# Fitting a nanobody to a strand and helix of a BrnT toxin

This site on a bacterial BrnT family toxin posed a mixed chemical problem. A strand and a neighbouring helix presented greasy side chains among charged residues and exposed backbone, so a binder had to bury the former without stranding the polar groups. All structures and effects on binding here are a computer model's presumably reasonable guesses, and none was measured.

Target: MSAFEYDEAKSQANLEKHGISFSDAQAIWADPDALEVQARSEDEPRFLVIGMIGQKHWSAVVTYRGTITRLISVRRSRKSEVYLYES

Starting nanobody: QVQLQESGGGLVQAGGSLRLSCAASGRTSSIYIMGWFRKAPGKEREFVAAIDLSGGSTYYADSVKGRFAFSRDNAKNTVYLQMNSLKPEDTAVYYCVALARELDDYGNERRYAYWGQGTQVTVSS

The predicted pose of the binder on its target:
């Protein structure tokens, strides 16, 4: 079972900007077909997790701290990300 | 983990040809799709072409159909993208991608995508 962490102020800002809180975005990890992509980063490794909540595709930027998943941002998936997910 | 190494990019005149290569290493037996995306300045990353490694079916974006062709060398874990009749609009950084199915720490099968570093293709008029 994954544990999550995140900045509450950033979660609220994400809800206002992108229409989803980081609490609700955790449902991406309930998608058995979720796709993890290593994001380009010169510093701490970041990952993009693409998954469905209902009929919508969401992309979450995360980093890992041991077994803890830190949510950085969540938005609706871009067309290329949906294409990759459905492949 | 899977590592991808692209090659074959460069500068070419409109109407010319290039062949891109992408060699996969690491846990290559877990790969089920290999493909290409491209990113041009000011545009979003877009799908170019893919091959399903289990059946060999190929897929192309409409903008490249008839001009680009996929092939593979299973012995070398390498795919190729032959790009013919190149247009200035094809100018972009081309990225190889591999989709793999791997077990996580709990024994559940998960999907992963691995990207190469990209190779620049520039088509001059």

Numbering is sequential along each chain, with no antibody scheme, and residues belong to the binder unless marked as the target's. Each design was compared with the baseline, the best design up to that point.

## Arginine in place of Tyr106, tyrosine in place of Arg110

In CDR3, Tyr106 grazed target Met1 and Arg110 formed a salt bridge with target Glu36. With these mutations, predicted binding weakened.

Arg106 still only grazed target Met1, and Tyr110 found no lasting partner. Framework Glu44 gained a salt bridge to target Arg78, which apparently could not offset losing the original bridge and Ala113's packing against target Leu35.

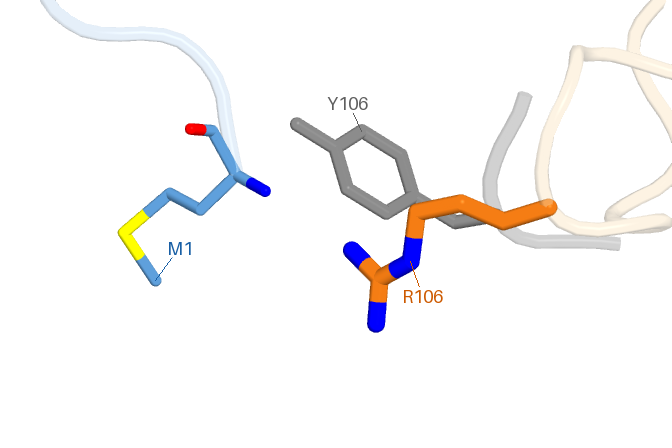
Arginine in place of Tyr106 near target Met1, with the old side chain gray, the new one orange and the target blue. Throughout, dashed lines are the polar contacts of just the one model drawn; the description keeps to bonds found in a majority of the models.

## Methionine in place of Leu99, asparagine in place of Tyr112

Also in CDR3, Leu99 lay against target Leu35 and Leu84, and Tyr112 against target Glu36. The computed verdict on this pair was a large loss.

No reliable binding pose emerged. Trading a branched side chain for a flexible one, and a broad ring for a small amide, may have loosened the packing.

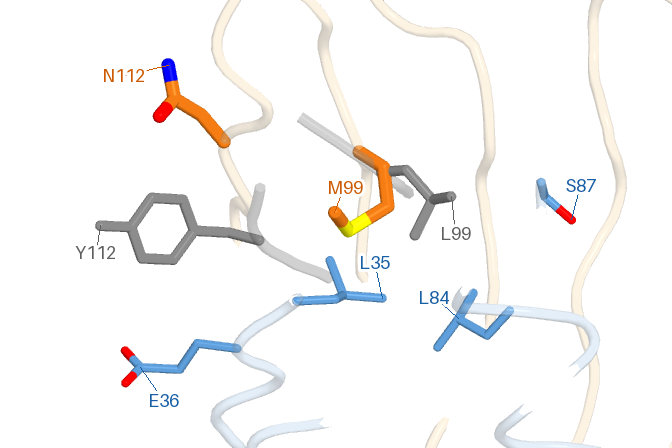
Methionine in place of Leu99 and asparagine in place of Tyr112, with target Leu35, Glu36 and Leu84.

## Glutamine in place of Tyr32, threonine in place of Val97

Tyr32 in CDR1 brushed target Ser87, while Val97 at the base of CDR3 rested on target Leu84. Introducing these mutations decreased predicted affinity.

Neither new residue kept a stable contact, although Arg111 gained packing against target Asp33. Threonine has roughly valine's shape, but its hydroxyl probably made a poor neighbour for leucine.

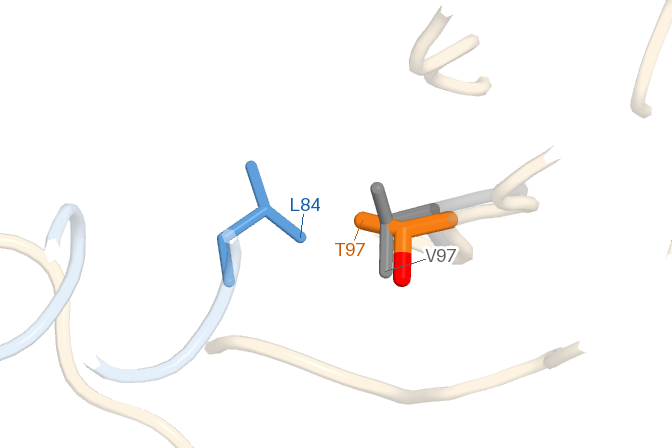
Threonine in place of Val97, beside target Leu84.

## Glutamine in place of Arg110, phenylalanine in place of Arg111

Arg110 supplied the salt bridge to target Glu36. Arg111 hydrogen-bonded to the backbone of target Asp33 and Tyr85, leaned on target Leu35 and paired backbone to backbone with target Glu36. Were the binder to take on both mutations, the expected result would be a severe loss of binding.

The modelled complex became uncertain, plausibly because glutamine lacks the charge and phenylalanine's side chain cannot donate those hydrogen bonds.

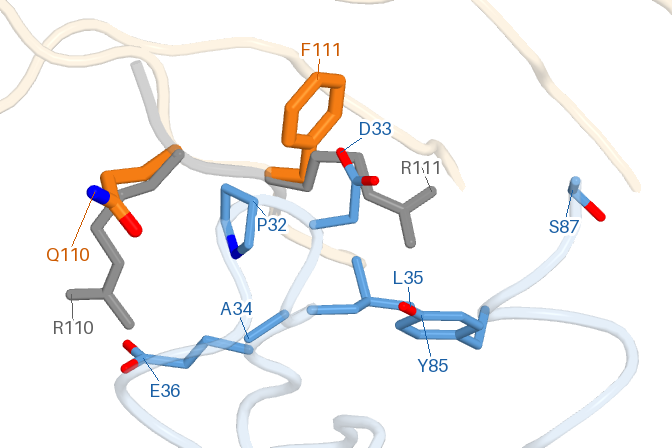
Glutamine in place of Arg110 and phenylalanine in place of Arg111, overlaid on the earlier pose near target Asp33, Glu36 and Tyr85.

## Alanine in place of Asp105, threonine in place of Asn108

Neither CDR3 residue had a consistent contact with the target. Should these mutations be adopted, the prediction ran, the target would be held more tightly. This design became the baseline.

The new side chains made no lasting contacts either, but Tyr106 now settled against target Met1 and Ser2 and hydrogen-bonded to the backbone of target Thr67. Framework Phe37 lost contact with target Ser80. The benefit was probably indirect, through the loop's shape or charge.

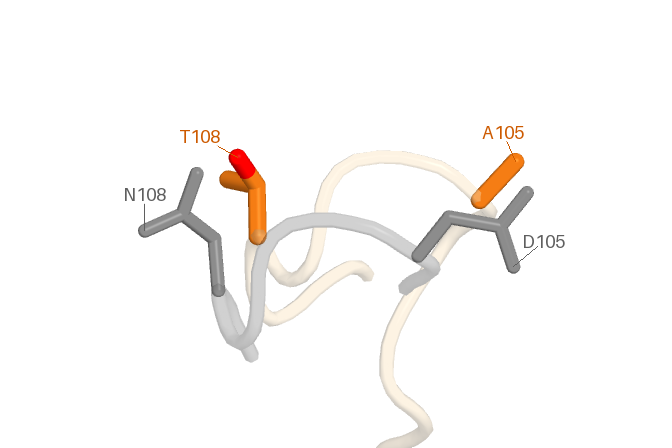
Alanine in place of Asp105 and threonine in place of Asn108, with no target residue close enough to draw.

## Tryptophan in place of Tyr106, glycine in place of Tyr112

Tyr106 now touched target Met1, Ser2 and Thr67, and Tyr112 still covered target Glu36. The binder was changed at both tyrosines, and what followed for predicted binding was severe impairment.

No dependable pose remained. Tryptophan lacks tyrosine's hydroxyl, while glycine removes a ring and may have slackened the segment pairing with the target's strand.

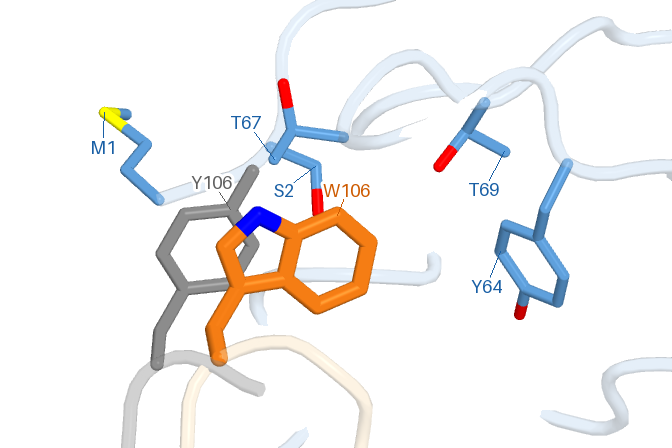
Tryptophan in place of Tyr106, near target Met1, Ser2 and Thr67.

## Proline in place of Leu99, glycine in place of Arg110

In this baseline, Leu99 contacted target Leu84, and Arg110 only skimmed target Trp29 and Asp31. With these mutations, modelled binding weakened sharply.

The binder could not be placed with confidence. Proline restricts the backbone and glycine frees it, so either could have distorted CDR3.

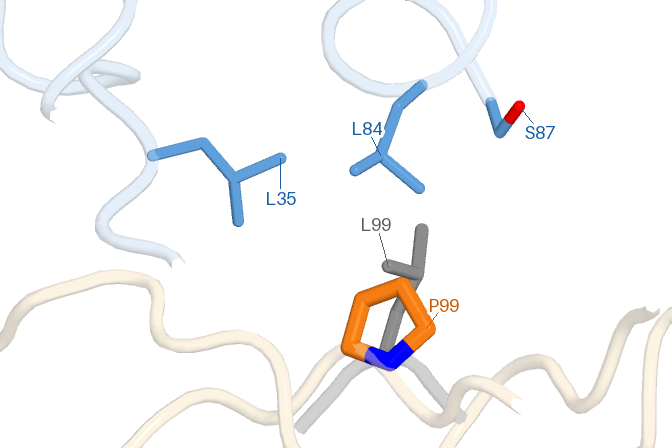
Proline in place of Leu99, near target Leu35, Leu84 and Ser87.

## Methionine in place of both Arg110 and Arg111

Arg110 was marginal at the interface, whereas Arg111 bonded to the backbone of target Asp33, Glu36, Tyr85 and now Ser87. The predicted verdict on two methionines was a heavy loss.

The new contacts were unresolved. Methionine can mimic arginine's greasy stem but not its charged, hydrogen-bonding tip, which suggested that the tip mattered.

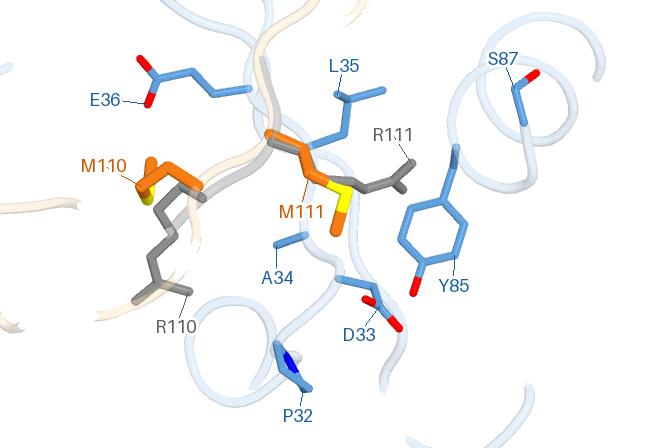
Methionine in place of Arg110 and Arg111, overlaid on the earlier pose near target Asp33, Leu35 and Tyr85.

## Phenylalanine in place of Leu99, aspartate in place of Tyr112

Leu99 sat against target Leu84, and Tyr112 against target Glu36. Introducing this pair greatly decreased computed affinity.

No convincing complex formed in the model. Phenylalanine may have crowded the helix, and aspartate may have been repelled by target Glu36.

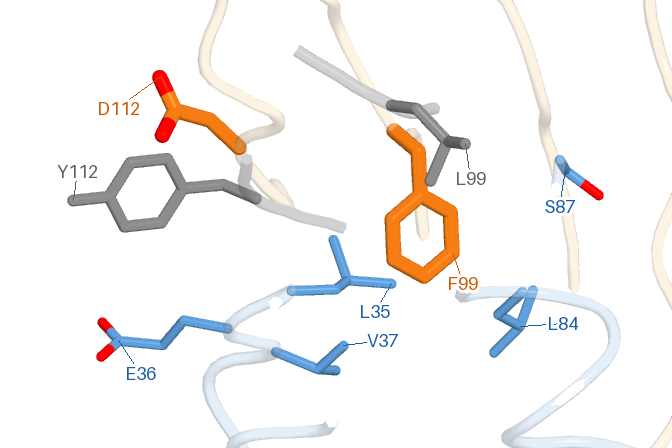
Phenylalanine in place of Leu99 and aspartate in place of Tyr112, with target Leu35, Glu36 and Leu84.

## Phenylalanine in place of Tyr106, leucine in place of Arg111

Both old residues bonded to target backbone, Tyr106 at Thr67 and Arg111 at sites including Asp33 and Tyr85. Were the binder to take on these mutations, a large loss of binding would be expected.

The pose was left in doubt. Both replacements kept hydrophobic bulk while removing hydrogen-bond donors, so packing alone seemed insufficient.

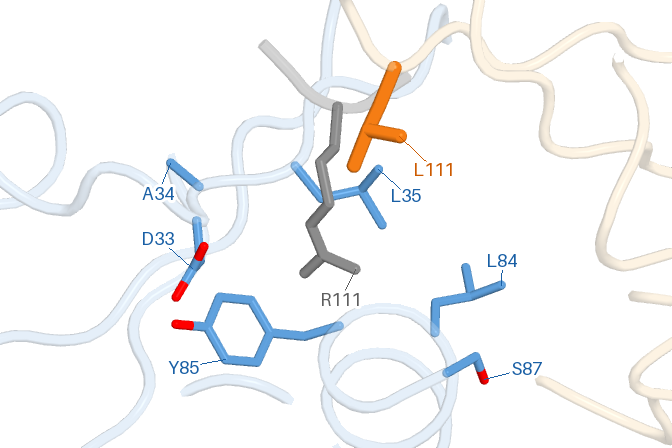
Leucine in place of Arg111, near target Asp33, Leu35 and Tyr85.

## Tyrosine in place of Arg110, glutamine in place of Arg111

Arg110 lightly touched target Trp29 and Asp31, while Arg111 bridged target Asp33 and Tyr85. Should this pair be adopted, the target would be held far more weakly, according to the prediction.

No trustworthy pose resulted. Glutamine can donate hydrogen bonds but is shorter and neutral. Tyr110 had earlier been compatible with a defined pose, making Gln111 the likelier cause.

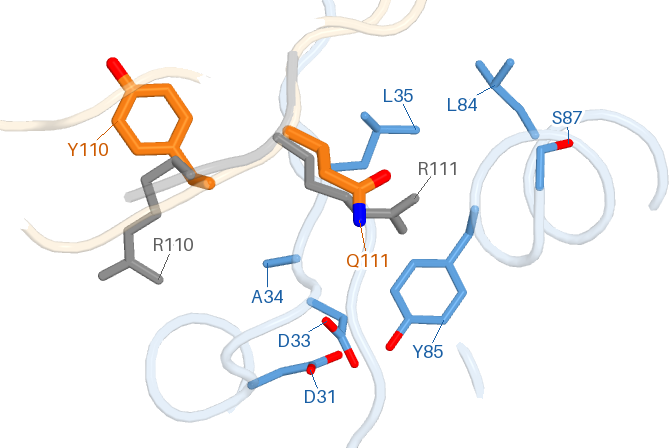
Tyrosine in place of Arg110 and glutamine in place of Arg111, overlaid on the earlier pose near target Asp31, Asp33 and Tyr85.

## Glutamate in place of Tyr106, asparagine in place of Arg111

Tyr106 lay on the target's N-terminus, and Arg111 reached across target Leu35 to its backbone partners. Both were changed, and a major impairment of predicted binding followed.

The binder's placement was unclear. Asparagine was probably too short, and the shift toward negative charge may have clashed with target Asp33 and Glu36.

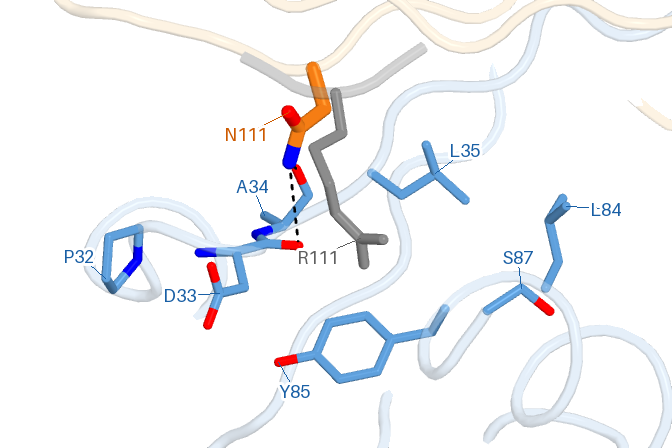
Asparagine in place of Arg111, near target Asp33, Leu35 and Tyr85.

## Glycine in place of Tyr106, tryptophan in place of Arg111

Tyr106 contacted target Met1, Ser2 and Thr67, and Arg111 bonded to target loop, strand and helix backbone. With these mutations, computed binding fell steeply.

No credible arrangement was found. Tryptophan offers size and one donor, but its rigid, neutral ring presumably could not reproduce arginine's spread of hydrogen bonds.

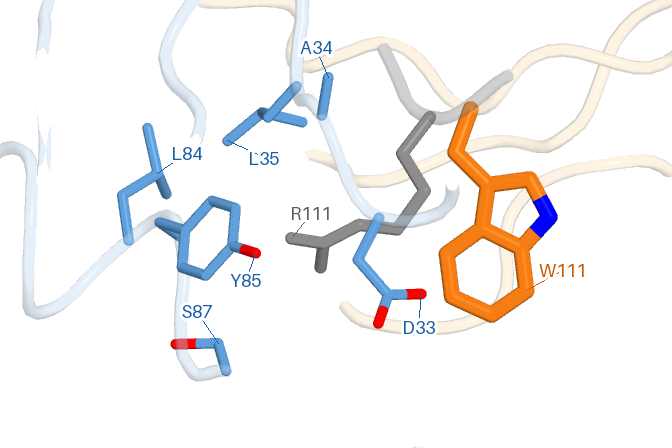
Tryptophan in place of Arg111, overlaid on the earlier pose near target Asp33, Leu35 and Tyr85.

## Asparagine in place of Tyr106, tyrosine in place of Arg111

Tyr106 held the backbone of target Thr67, and Arg111 that of target Asp33, Tyr85 and Ser87. The modelled verdict was a large loss.

The interface could not be reliably defined. A single hydroxyl was probably a poor substitute for a charged group able to engage several backbone oxygens.

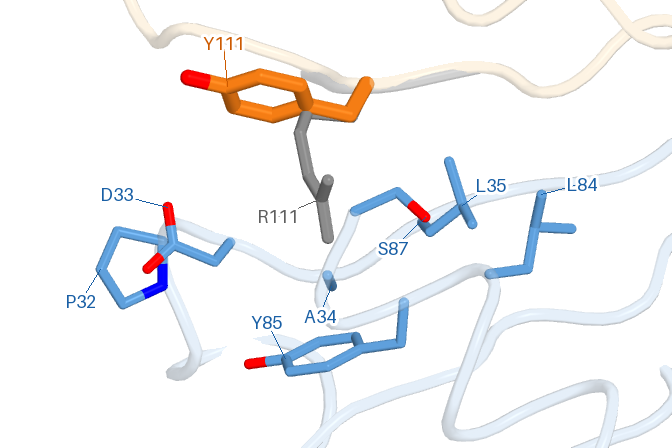
Tyrosine in place of Arg111, overlaid on the earlier pose near target Asp33, Tyr85 and Ser87.

## Serine in place of Ile33, aspartate in place of Tyr106

Ile33 in CDR1 pressed on target Ser87, and Tyr106 on target Met1, Ser2 and Thr67. Introducing these mutations increased predicted affinity, and the design became the baseline.

Neither new residue held a contact, and Arg111 lost its bond to target Ser87. However, Phe37, Val97 and Leu99 regained packing against target Ser80, Leu84 and Leu35, respectively. Shedding peripheral bulk may have let the hydrophobic centre seat better.

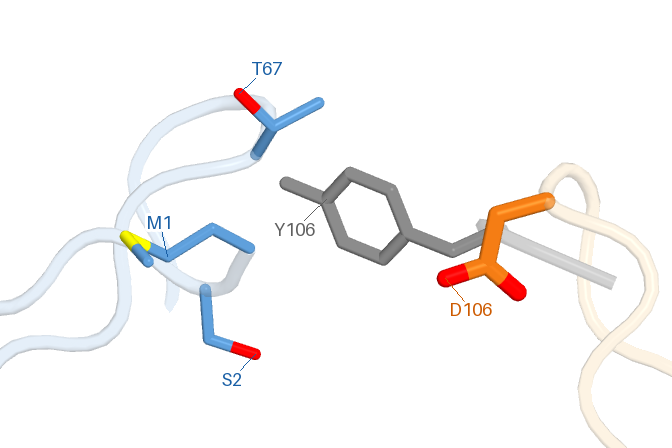
Aspartate in place of Tyr106, with target Met1, Ser2 and Thr67.

## Methionine in place of Leu99, phenylalanine in place of Arg111

Leu99 now touched target Leu35, Leu84 and Ser87, and Arg111 retained its original hydrogen bonds. Were the binder to take on this pair, the predicted result would be much weaker binding.

The pose was unreliable, as in the earlier designs carrying either mutation. Lost hydrogen bonds and altered packing could both have contributed.

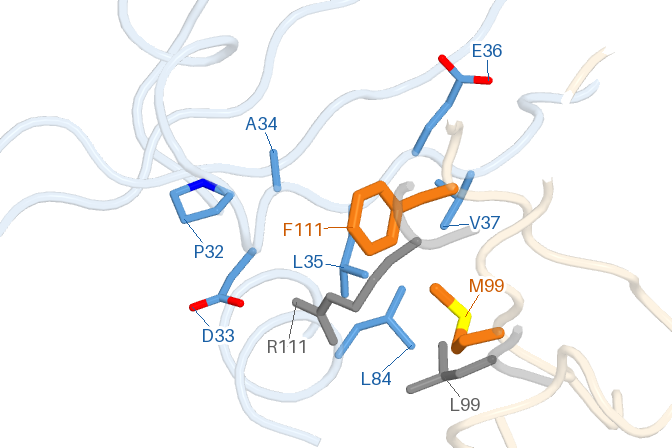
Methionine in place of Leu99 and phenylalanine in place of Arg111, near target Asp33, Leu35 and Leu84.

## Phenylalanine in place of Tyr112, glutamate in place of Ala113

Tyr112 rested on target Glu36. Ala113 nestled against target Leu35 and Val37, its backbone pairing with target Glu36 and Gln38. Should these mutations be adopted, a far weaker hold on the target would be expected.

No clear pose survived. Phenylalanine removed only a hydroxyl, so the likelier problem was glutamate forcing a charge into a tight, greasy space.

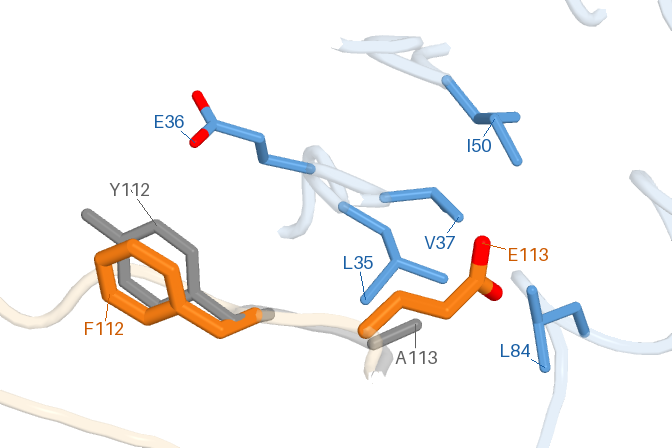
Phenylalanine in place of Tyr112 and glutamate in place of Ala113, overlaid on the earlier pose near target Leu35, Glu36 and Val37.

## Leucine in place of Tyr32, histidine in place of Arg110

Tyr32 just reached target Ser87, and Arg110 by now had no persistent partner. The binder was changed at both positions, and predicted binding was severely impaired.

The model gave no dependable complex. The old contacts did not explain so large an effect.

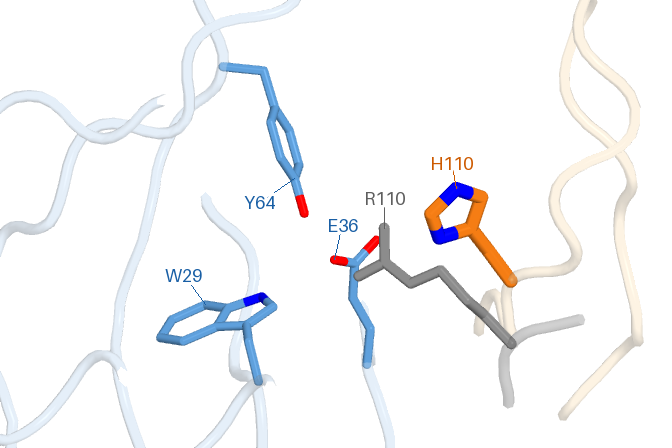
Histidine in place of Arg110, with target Trp29, Glu36 and Tyr64.

## Histidine in place of Ala50, serine in place of Asp106

Neither Ala50 in CDR2 nor Asp106 in CDR3 consistently touched the target. With these mutations, predicted binding improved, and both were kept.

His50 reached target Ser87, Ser106 remained unengaged, and Leu99 lost its contact with target Leu84. The ring may have filled space that alanine left empty, although its effect could not be separated from removing aspartate's charge.

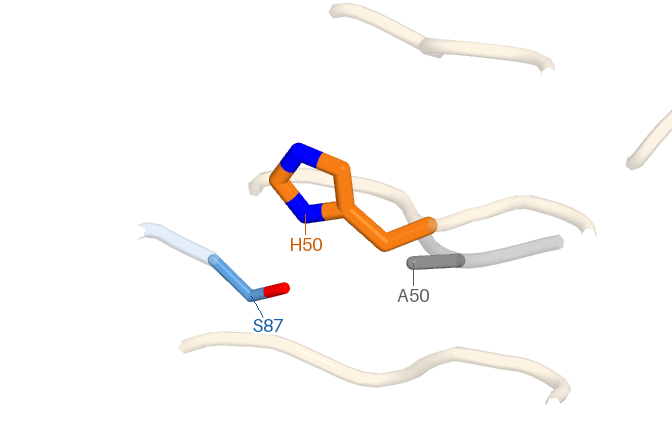
Histidine in place of Ala50, beside target Ser87.

## What this target wants from a binder

That last design was the best overall, with predicted binding far better than the start. It carried serine in place of Ile33, histidine in place of Ala50, alanine in place of Asp105, serine in place of Tyr106 and threonine in place of Asn108.

Final nanobody: QVQLQESGGGLVQAGGSLRLSCAASGRTSSIYSMGWFRKAPGKEREFVAHIDLSGGSTYYADSVKGRFAFSRDNAKNTVYLQMNSLKPEDTAVYYCVALARELDASGTERRYAYWGQGTQVTVSS

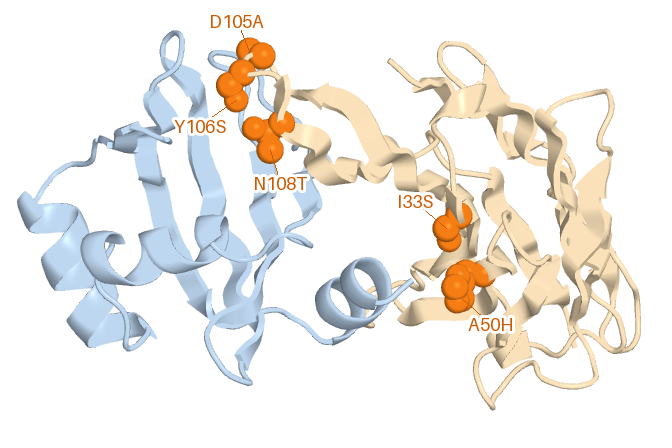
The final complex, with the target pale blue, the binder pale orange and side chains that differ from the start as orange spheres.

The final interface was confidently modelled. Along the target's strand, the predictions favored arginine at binder position 111 for its bonds to the backbone of target Asp33 and Tyr85, tyrosine at 112 over target Glu36, and a small alanine at 113 against target Leu35 and Val37. Against the helix, they favored a hydrophobic surface: Phe37, Phe47, Val97 and Trp115 together covered target Tyr83 and Leu84, with Leu99 and His50 meeting target Ser87. Small side chains suited peripheral binder positions 33, 105, 106 and 108.

The predictions argued against replacing Arg111, Leu99 or Tyr112, or adding polarity at binder positions 97 and 113. Designs altering Tyr32 or Arg110 also always fared worse, even when those residues made little contact. Because every mutation came with a partner, these preferences remain inferences from pairs.